User: The target is a DUF2000 domain-containing protein.

Target sequence: MFDTKIALIVRNDLATWQRLNVVAFLATGIASAVPEMLGKPYIDANGYEYGNMLGQPMLVFEGDLSGLQKAHRKAIEQDLTIIPYVHAMFSTGNDEDNRAVFLAEDANQLNLVGLALRGPKKAVDKAIKGLSLHQ

Starting minibinder: SEKEYYFAKMIKYMEALNNLPDGDDEDTLKLKELILDAINYYYDLYGYGFAEDYLPTDTEDIIEAGLA

Modelled complex:
């Protein structure tokens, strides 16, 4: 059991496929940032070994743009692990272009469509206050 | 199921936190901390099936009284 928690946040005006894509990529960012939180490989009844997943729950929240930007500011203030996803990344074809469009954003007002946060439980709770759990 | 019960309790206290007025007075800060303790108690039960720290038995009653 960990003394930290993870919150994934999606913007509430996204189509279903966009929400799924954002959550999938944000989860990889969290796993990469804290590889010690990865669980053990799965083993089936025949002894075949599969991959592993994160050993910590990930709750998915939703909010509007201002809600995501508020969570982002609070996360910086609390020095949380932060993984962003901006709207312009839906229109790119590769990782280099993702970096370019992110760099072109106004850093004080990112056009966020997703945000992943990780850190001490109460610090994460304070950063996401006001957001609703995704239906 | 127990997992569904823990999830519902966790949500209940997350909503209570969202509805709590922004205030820096001692009573509001204390209530906020109790609500956070309850959220994370049920988060652990929901996510791990156990909690390392026990939630004091009066915590939920104190929260309900403070929200009244």
């Amino acid at each position: 059991m960990f003394d930290t928690k993870i919150a994934l946040i999606v913007r509430n005006d996204l189509a279903t496929w966009q929400r799924l894509n954002v959550v999938a990529f944000l989860a990889t960012g969290i796993a990469s940032a804290v590889p010690e939180m990865l669980g053990k490989p799965y083993i089936d009844a025949n002894g075949y070994e599969y991959g592993n997943m994160l050993g910590q729950p990930m709750l998915v929240f939703e909010g509007d743009l201002s809600g995501l930007q508020k969570a982002h500011r609070k996360a910086i203030e609390q020095d949380l692990t932060i993984i962003p996803y901006v709207h312009a990344m839906f229109s790119t074809g590769n990782d280099e272009d993702n970096r370019a469009v992110f760099l072109a954003e106004d850093a004080n007002q990112l056009n966020l469509v997703g945000l992943a946060l990780r850190g001490p439980k109460k610090a994460v709770d304070k950063a996401i206050k006001g957001l609703s759990l995704h239906q | 199921s127990e997992k569904e019960y823990y999830f519902a309790k966790m949500i209940k206290y997350m909503e209570a936190l969202n509805n709590l007025p922004d205030g820096d007075d001692e009573d509001t800060l204390k209530l906020k901390e109790l609500i956070l303790d309850a959220i994370n108690y049920y988060y652990d039960l929901y996510g791990y099936g156990f909690a390392e720290d026990y939630l004091p038995t009066d915590t939920e009653d104190i929260i309900e009284a403070g929200l009244a």

All structures and outcomes here are computed predictions, not measurements. What does L17F/G47F do to the binder?

Model: Predicted affinity decreases, so the starting design remains the template for further substitutions. Its Leu17 rests against target Lys129, and its Gly47 grazes target Pro57. The variant cannot be placed reliably, leaving the cause unclear.

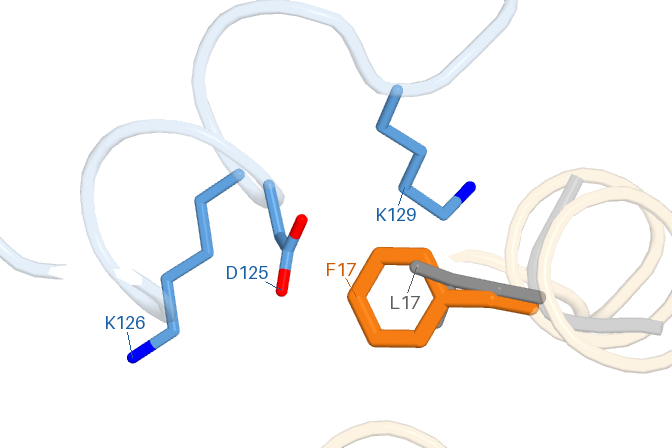
L17F overlaid on the template's pose near target Asp125, Lys126 and Lys129, with the old side chain gray, the new orange and target residues blue. These views use one predicted model apiece and draw its polar contacts as dashes; some don't hold up in repeat predictions, and the text doesn't count them.

User: What about Y5F/G47F?

Model: This ranks lower, with no dependable binding mode. Binder Tyr5 has no steady target contact, so suspicion falls on the added bulk near target Pro57, although G47F is not tested alone.

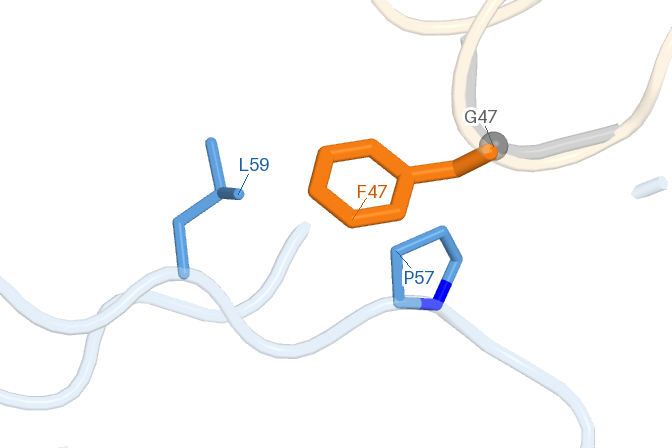
G47F overlaid on the template's pose beside target Pro57 and Leu59.

User: And L17F/G47F/T59D?

Model: The combination is predicted to be harmful. Binder Thr59 makes no lasting target contact, and adding a negative charge there does not restore a credible pose to the phenylalanine pair.

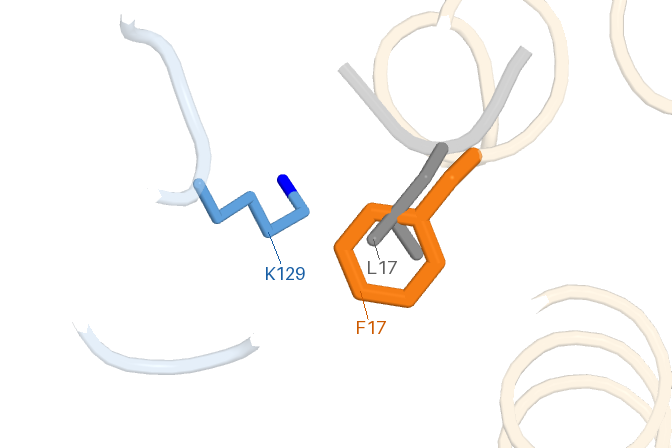
L17F superimposed on the template near target Lys129.

User: How does N18E/E33K/F50L fare?

Model: It is expected to reduce affinity, and its placement is uncertain. Template Asn18 hydrogen-bonds to the backbone of target Gly130 and Leu131, Glu33 pairs with target Lys122, and Phe50 touches target Met1. Losing the amide or facing lysine with lysine could each hurt.

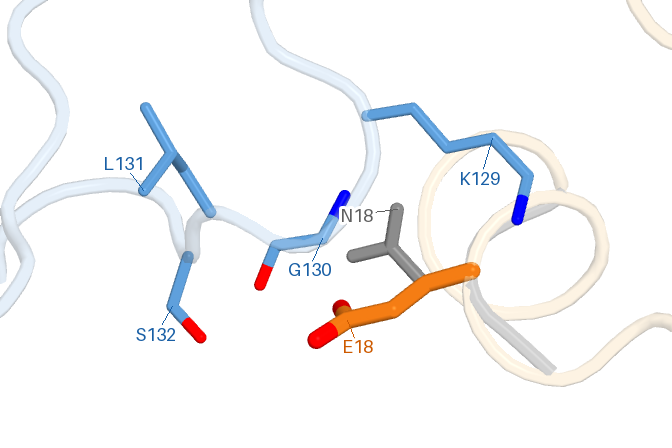
N18E overlaid on the template beside target Lys129, Gly130, Leu131 and Ser132.

User: What happens with D44S/Y46M/Y48F?

Model: The variant ranks lower and has no reliable pose. Serine cannot keep binder Asp44's salt bridge to target Lys121, a plausible cost. The binder also loses hydroxyls from Tyr46, near target Leu59, and Tyr48, against target Met1, Phe2, Gln56 and Pro57.

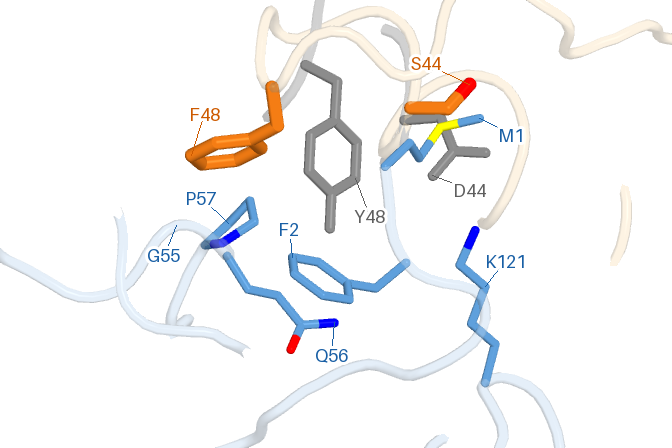
Y48F and D44S overlaid on the template near target Met1, Phe2, Pro57 and Lys121.

User: And Y5F/L17F/P21E?

Model: Predicted affinity increases, and this becomes the template. Binder Phe17 packs against target Lys126 as well as Lys129, and the backbones of binder Phe17 and Leu20 hydrogen-bond to that Lys129. The ring probably suits the lysines' hydrocarbon stems. Binder Phe5 and Glu21 make no steady contact but could contribute indirectly.

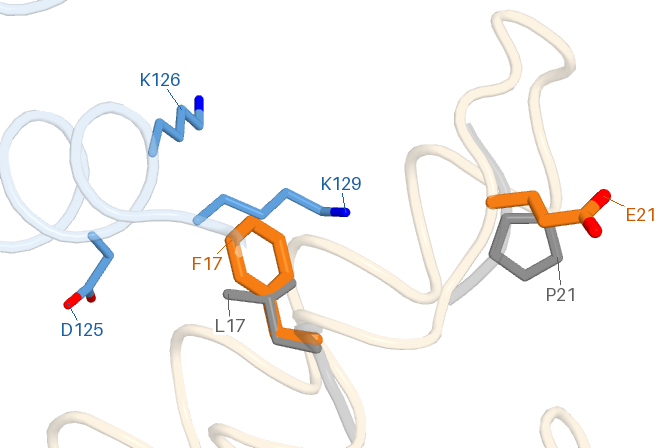
L17F and P21E with target Asp125, Lys126 and Lys129.

User: What does M10I/Y43F/Y48R do?

Model: It is predicted to be very damaging, leaving no trustworthy pose. Template Met10 and Tyr43 both contact target Leu59, while Tyr48 covers target Met1, Phe2 and Pro57 and hydrogen-bonds to target Gln56. Charged arginine may suit this largely nonpolar patch poorly.

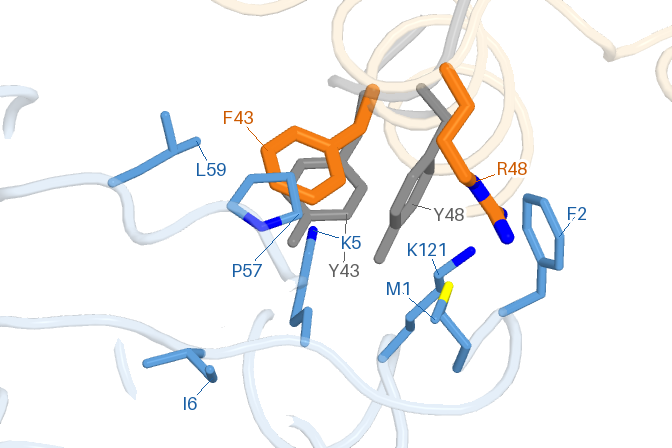
Y48R and Y43F superimposed on the template near target Phe2, Lys5, Pro57 and Leu59.

User: How about F50M/E52N?

Model: The pair is predicted to be harmless, ranking about level, and the template stays. Both binder positions shift from target Phe2 to Met1, and binder Tyr48 loses its hydrogen bond. This loop seems adaptable.

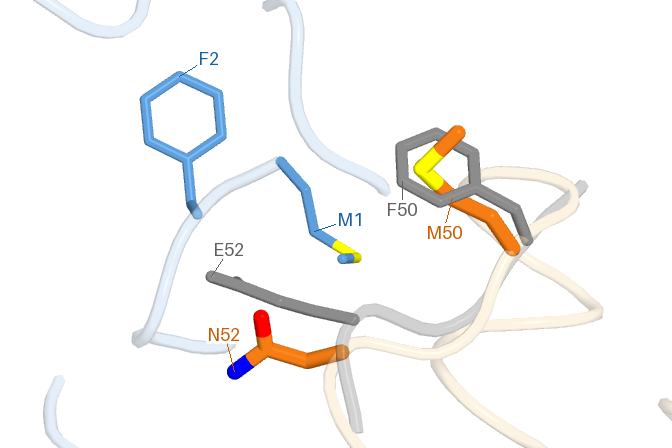
F50M and E52N with target Met1 and Phe2.

User: And L36F/Y46R/F50L?

Model: Predicted affinity decreases sharply. Template Leu36 fits against target Lys122 and Asp125, where a ring may be too bulky, and binder Arg46 would bring charge near target Leu59. Without a reliable pose, both explanations are tentative.

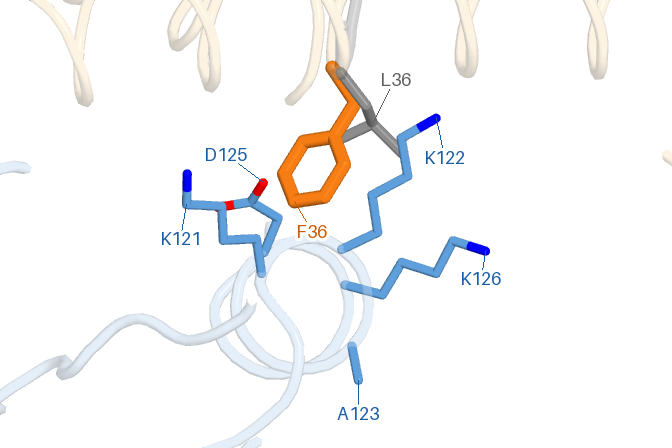
L36F overlaid on the template among target Lys122, Asp125 and Lys126.

User: What comes of A16D/D37N/F50G?

Model: It ranks far lower, with its placement unresolved. The substitutions remove binder Asp37's charge opposite target Lys122 and Phe50's packing against target Phe2. Binder Ala16 has no steady contact, but aspartate there might destabilize the helix.

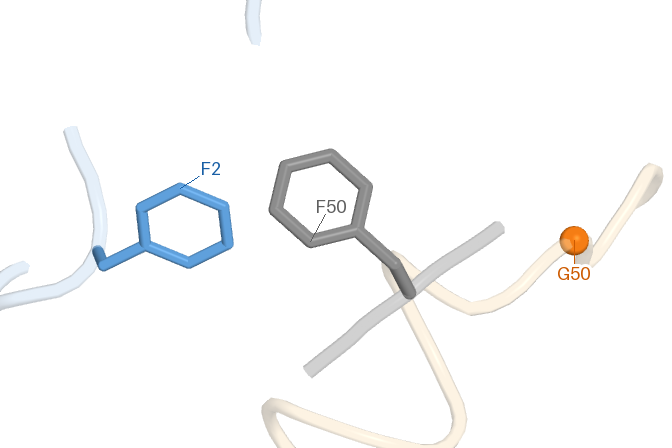
F50G superimposed on the template beside target Phe2.

User: What about I11T/G47F/F50V?

Model: Predicted affinity increases greatly, making this the template. Binder Phe47 now lies against target Pro57 and Leu59, Val50 meets target Met1, and Thr11 only brushes target Leu133. Covering nonpolar surface that glycine left open plausibly helps. Yet earlier G47F variants ranked lower, so any benefit seems to depend on context, perhaps a smaller neighbor at binder position 50.

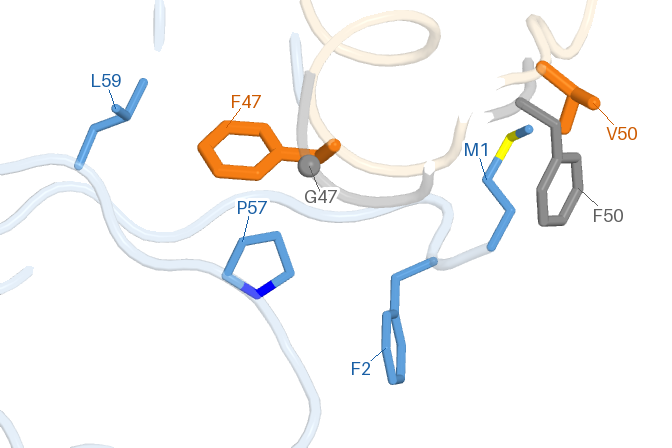
G47F and F50V with target Met1, Phe2, Pro57 and Leu59.

User: And F7W/N18E/D22E?

Model: This is expected to reduce affinity severely, and no convincing pose emerges. Glutamate cannot donate hydrogen bonds to the target backbone as binder Asn18 can. Lengthening binder Asp22, which pairs with target Lys129, or enlarging Phe7 near target Leu133 may also matter.

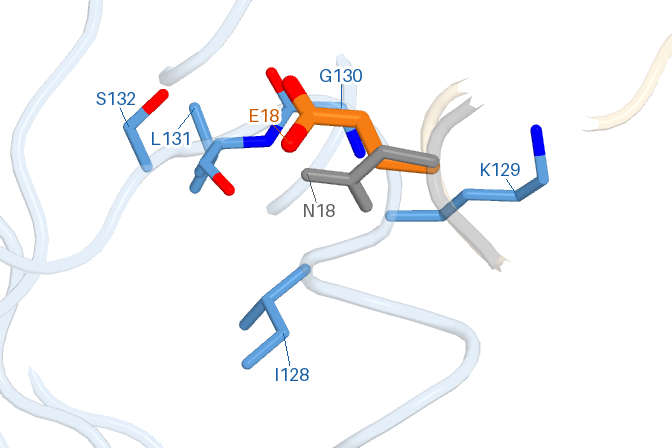
N18E overlaid on the template along target Ile128 through Ser132.

User: How does F17M/N18A/Y48R do?

Model: It ranks far lower and cannot be positioned reliably. The binder gives up its ring against target Lys126 and Lys129, its amide at target Gly130 and Leu131, and its ring over target Phe2. Their separate costs are unknown.

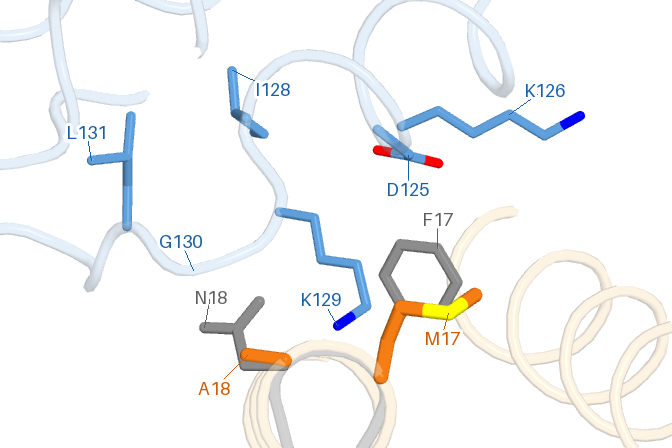
N18A and F17M overlaid on the template near target Lys126, Lys129, Gly130 and Leu131.

User: What does F7L/L36R/A51I change?

Model: It is predicted to be very harmful. Binder Arg36 gains a hydrogen bond to target Lys122's backbone but puts positive charge beside target Lys126, which loses its salt bridge with binder Glu33. Repulsion is a likely cause, since binder positions 7 and 51 hardly engage the target.

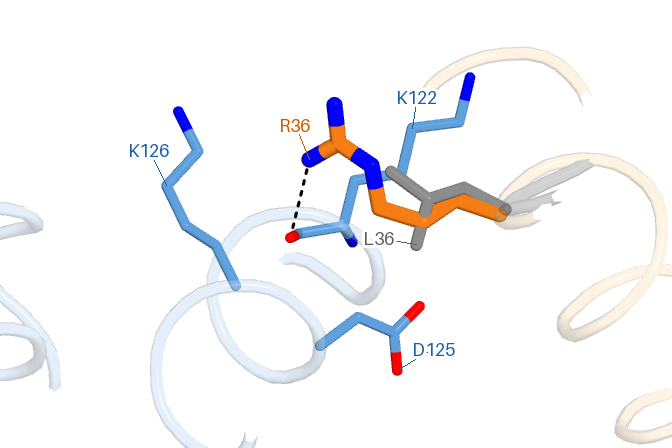
L36R with target Lys122, Asp125 and Lys126.

User: And M14Y/D37Y/F47M?

Model: These are predicted to be tolerated, with little net change, so the template stays. Binder Tyr14 keeps contact with target Phe61 and adds hydrogen bonds to target Lys5 and Asp125, while Met47 spans target Pro57 through Leu59. Binder Tyr37 forfeits the salt bridge to target Lys122, so gains and losses may cancel.

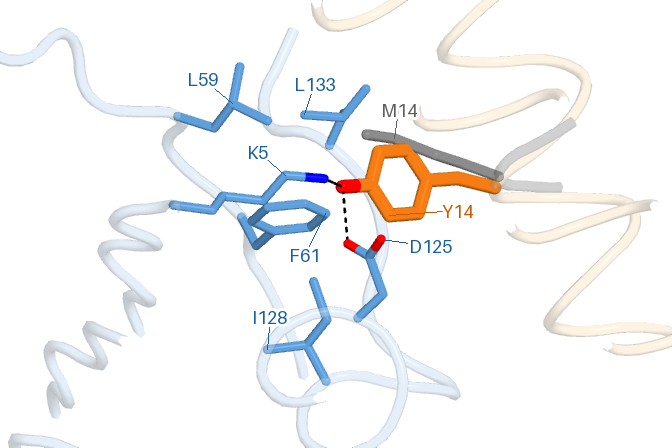
M14Y with target Lys5, Phe61, Asp125, Ile128 and Leu133.

User: How about N18I/L36Y?

Model: Predicted affinity decreases steeply, with no dependable pose. Isoleucine cannot reproduce binder Asn18's side-chain hydrogen bonds, and tyrosine may crowd target Lys122, Asp125 and Lys126, where binder Leu36 fits.

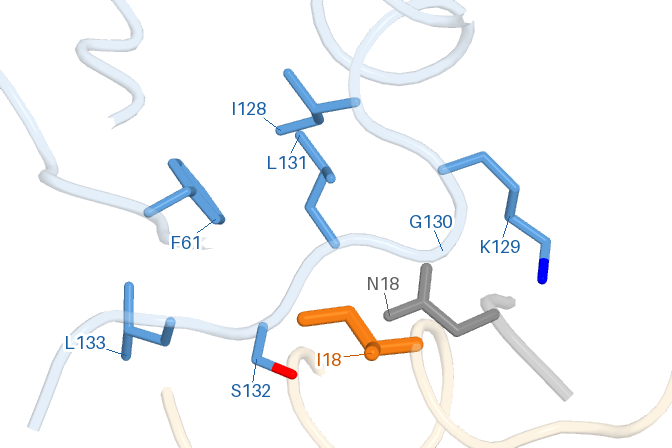
N18I superimposed on the template near target Lys129, Gly130 and Leu131.

User: What happens with F7L/K32E?

Model: The pair is predicted to be advantageous and joins the template. Binder Leu7 loses a marginal contact with target Leu133, and Glu32 just reaches target Lys129. The contacts do not readily explain the gain, though swapping positive for negative charge may suit this lysine-rich surface.

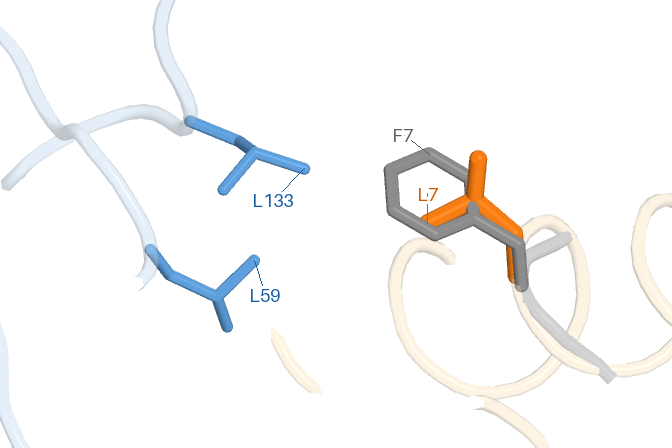
F7L with target Leu59 and Leu133.

User: And Y43I/V50F?

Model: This variant ranks far lower. Binder Ile43 still touches target Leu59 but lacks tyrosine's reach to target Lys5 and Lys121, and binder Met10 loses its contact with that leucine. Binder Phe50 keeps contact with target Met1, so the lost packing seems the likelier cause, though neither substitution is isolated.

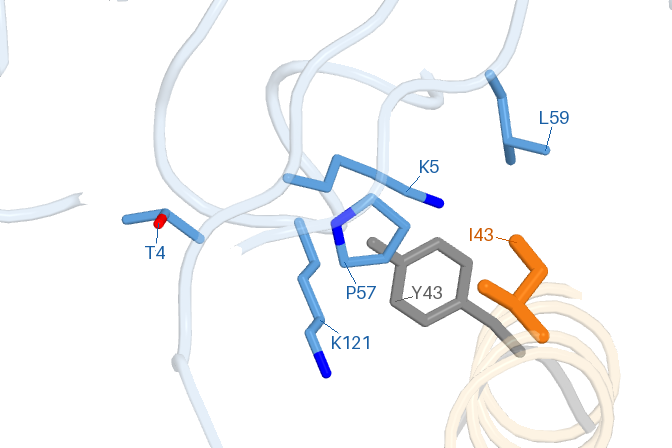
Y43I with target Lys5, Leu59 and Lys121.

User: Which design ranks highest, and what does this target want?

Model: The best carries Y5F/F7L/I11T/L17F/P21E/K32E/G47F/F50V and ranks far above the start, with a confidently predicted interface.

Final sequence: SEKEFYLAKMTKYMEAFNNLEDGDDEDTLKLEELILDAINYYYDLYFYGVAEDYLPTDTEDIIEAGLA

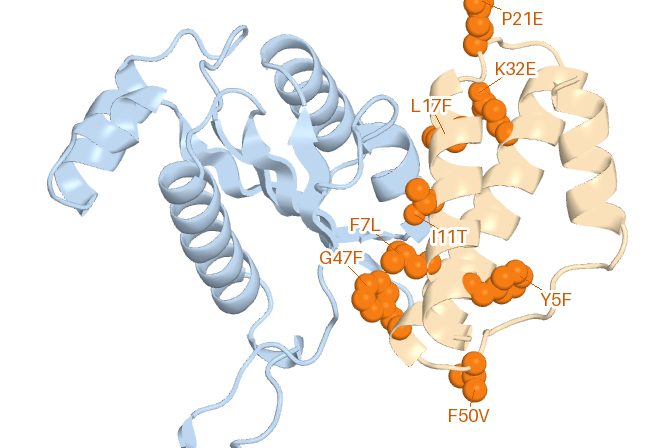
The final complex, with the target pale blue, the binder pale orange and side chains that differ from the start as orange spheres.

The predictions favor nonpolar cover from binder Met10, Tyr43 and Phe47 over target Leu59, from Met14 over target Phe61, and from Tyr48 and Val50 at the target's N-terminus. Tyrosine at binder position 14 and methionine at 47 or 50 appear acceptable in the combinations tried.

Around the target's lysines, they favor an aromatic ring at binder position 17, leucine at 36, and acidic partners: binder Asp22 for target Lys129, Glu33 and Asp37 for target Lys122, and Asp44 for target Lys121. Binder amides supply hydrogen bonds, from Asn18 to the target backbone and from Asn40, never varied, to target Lys5 and Asp125.

They disfavor replacing binder Asn18, Tyr43 or Tyr48, enlarging Leu36, and adding positive charge opposite the target's lysines. Because every variant combines substitutions, these preferences are inferences, and a residue that fares poorly in one setting may suit another.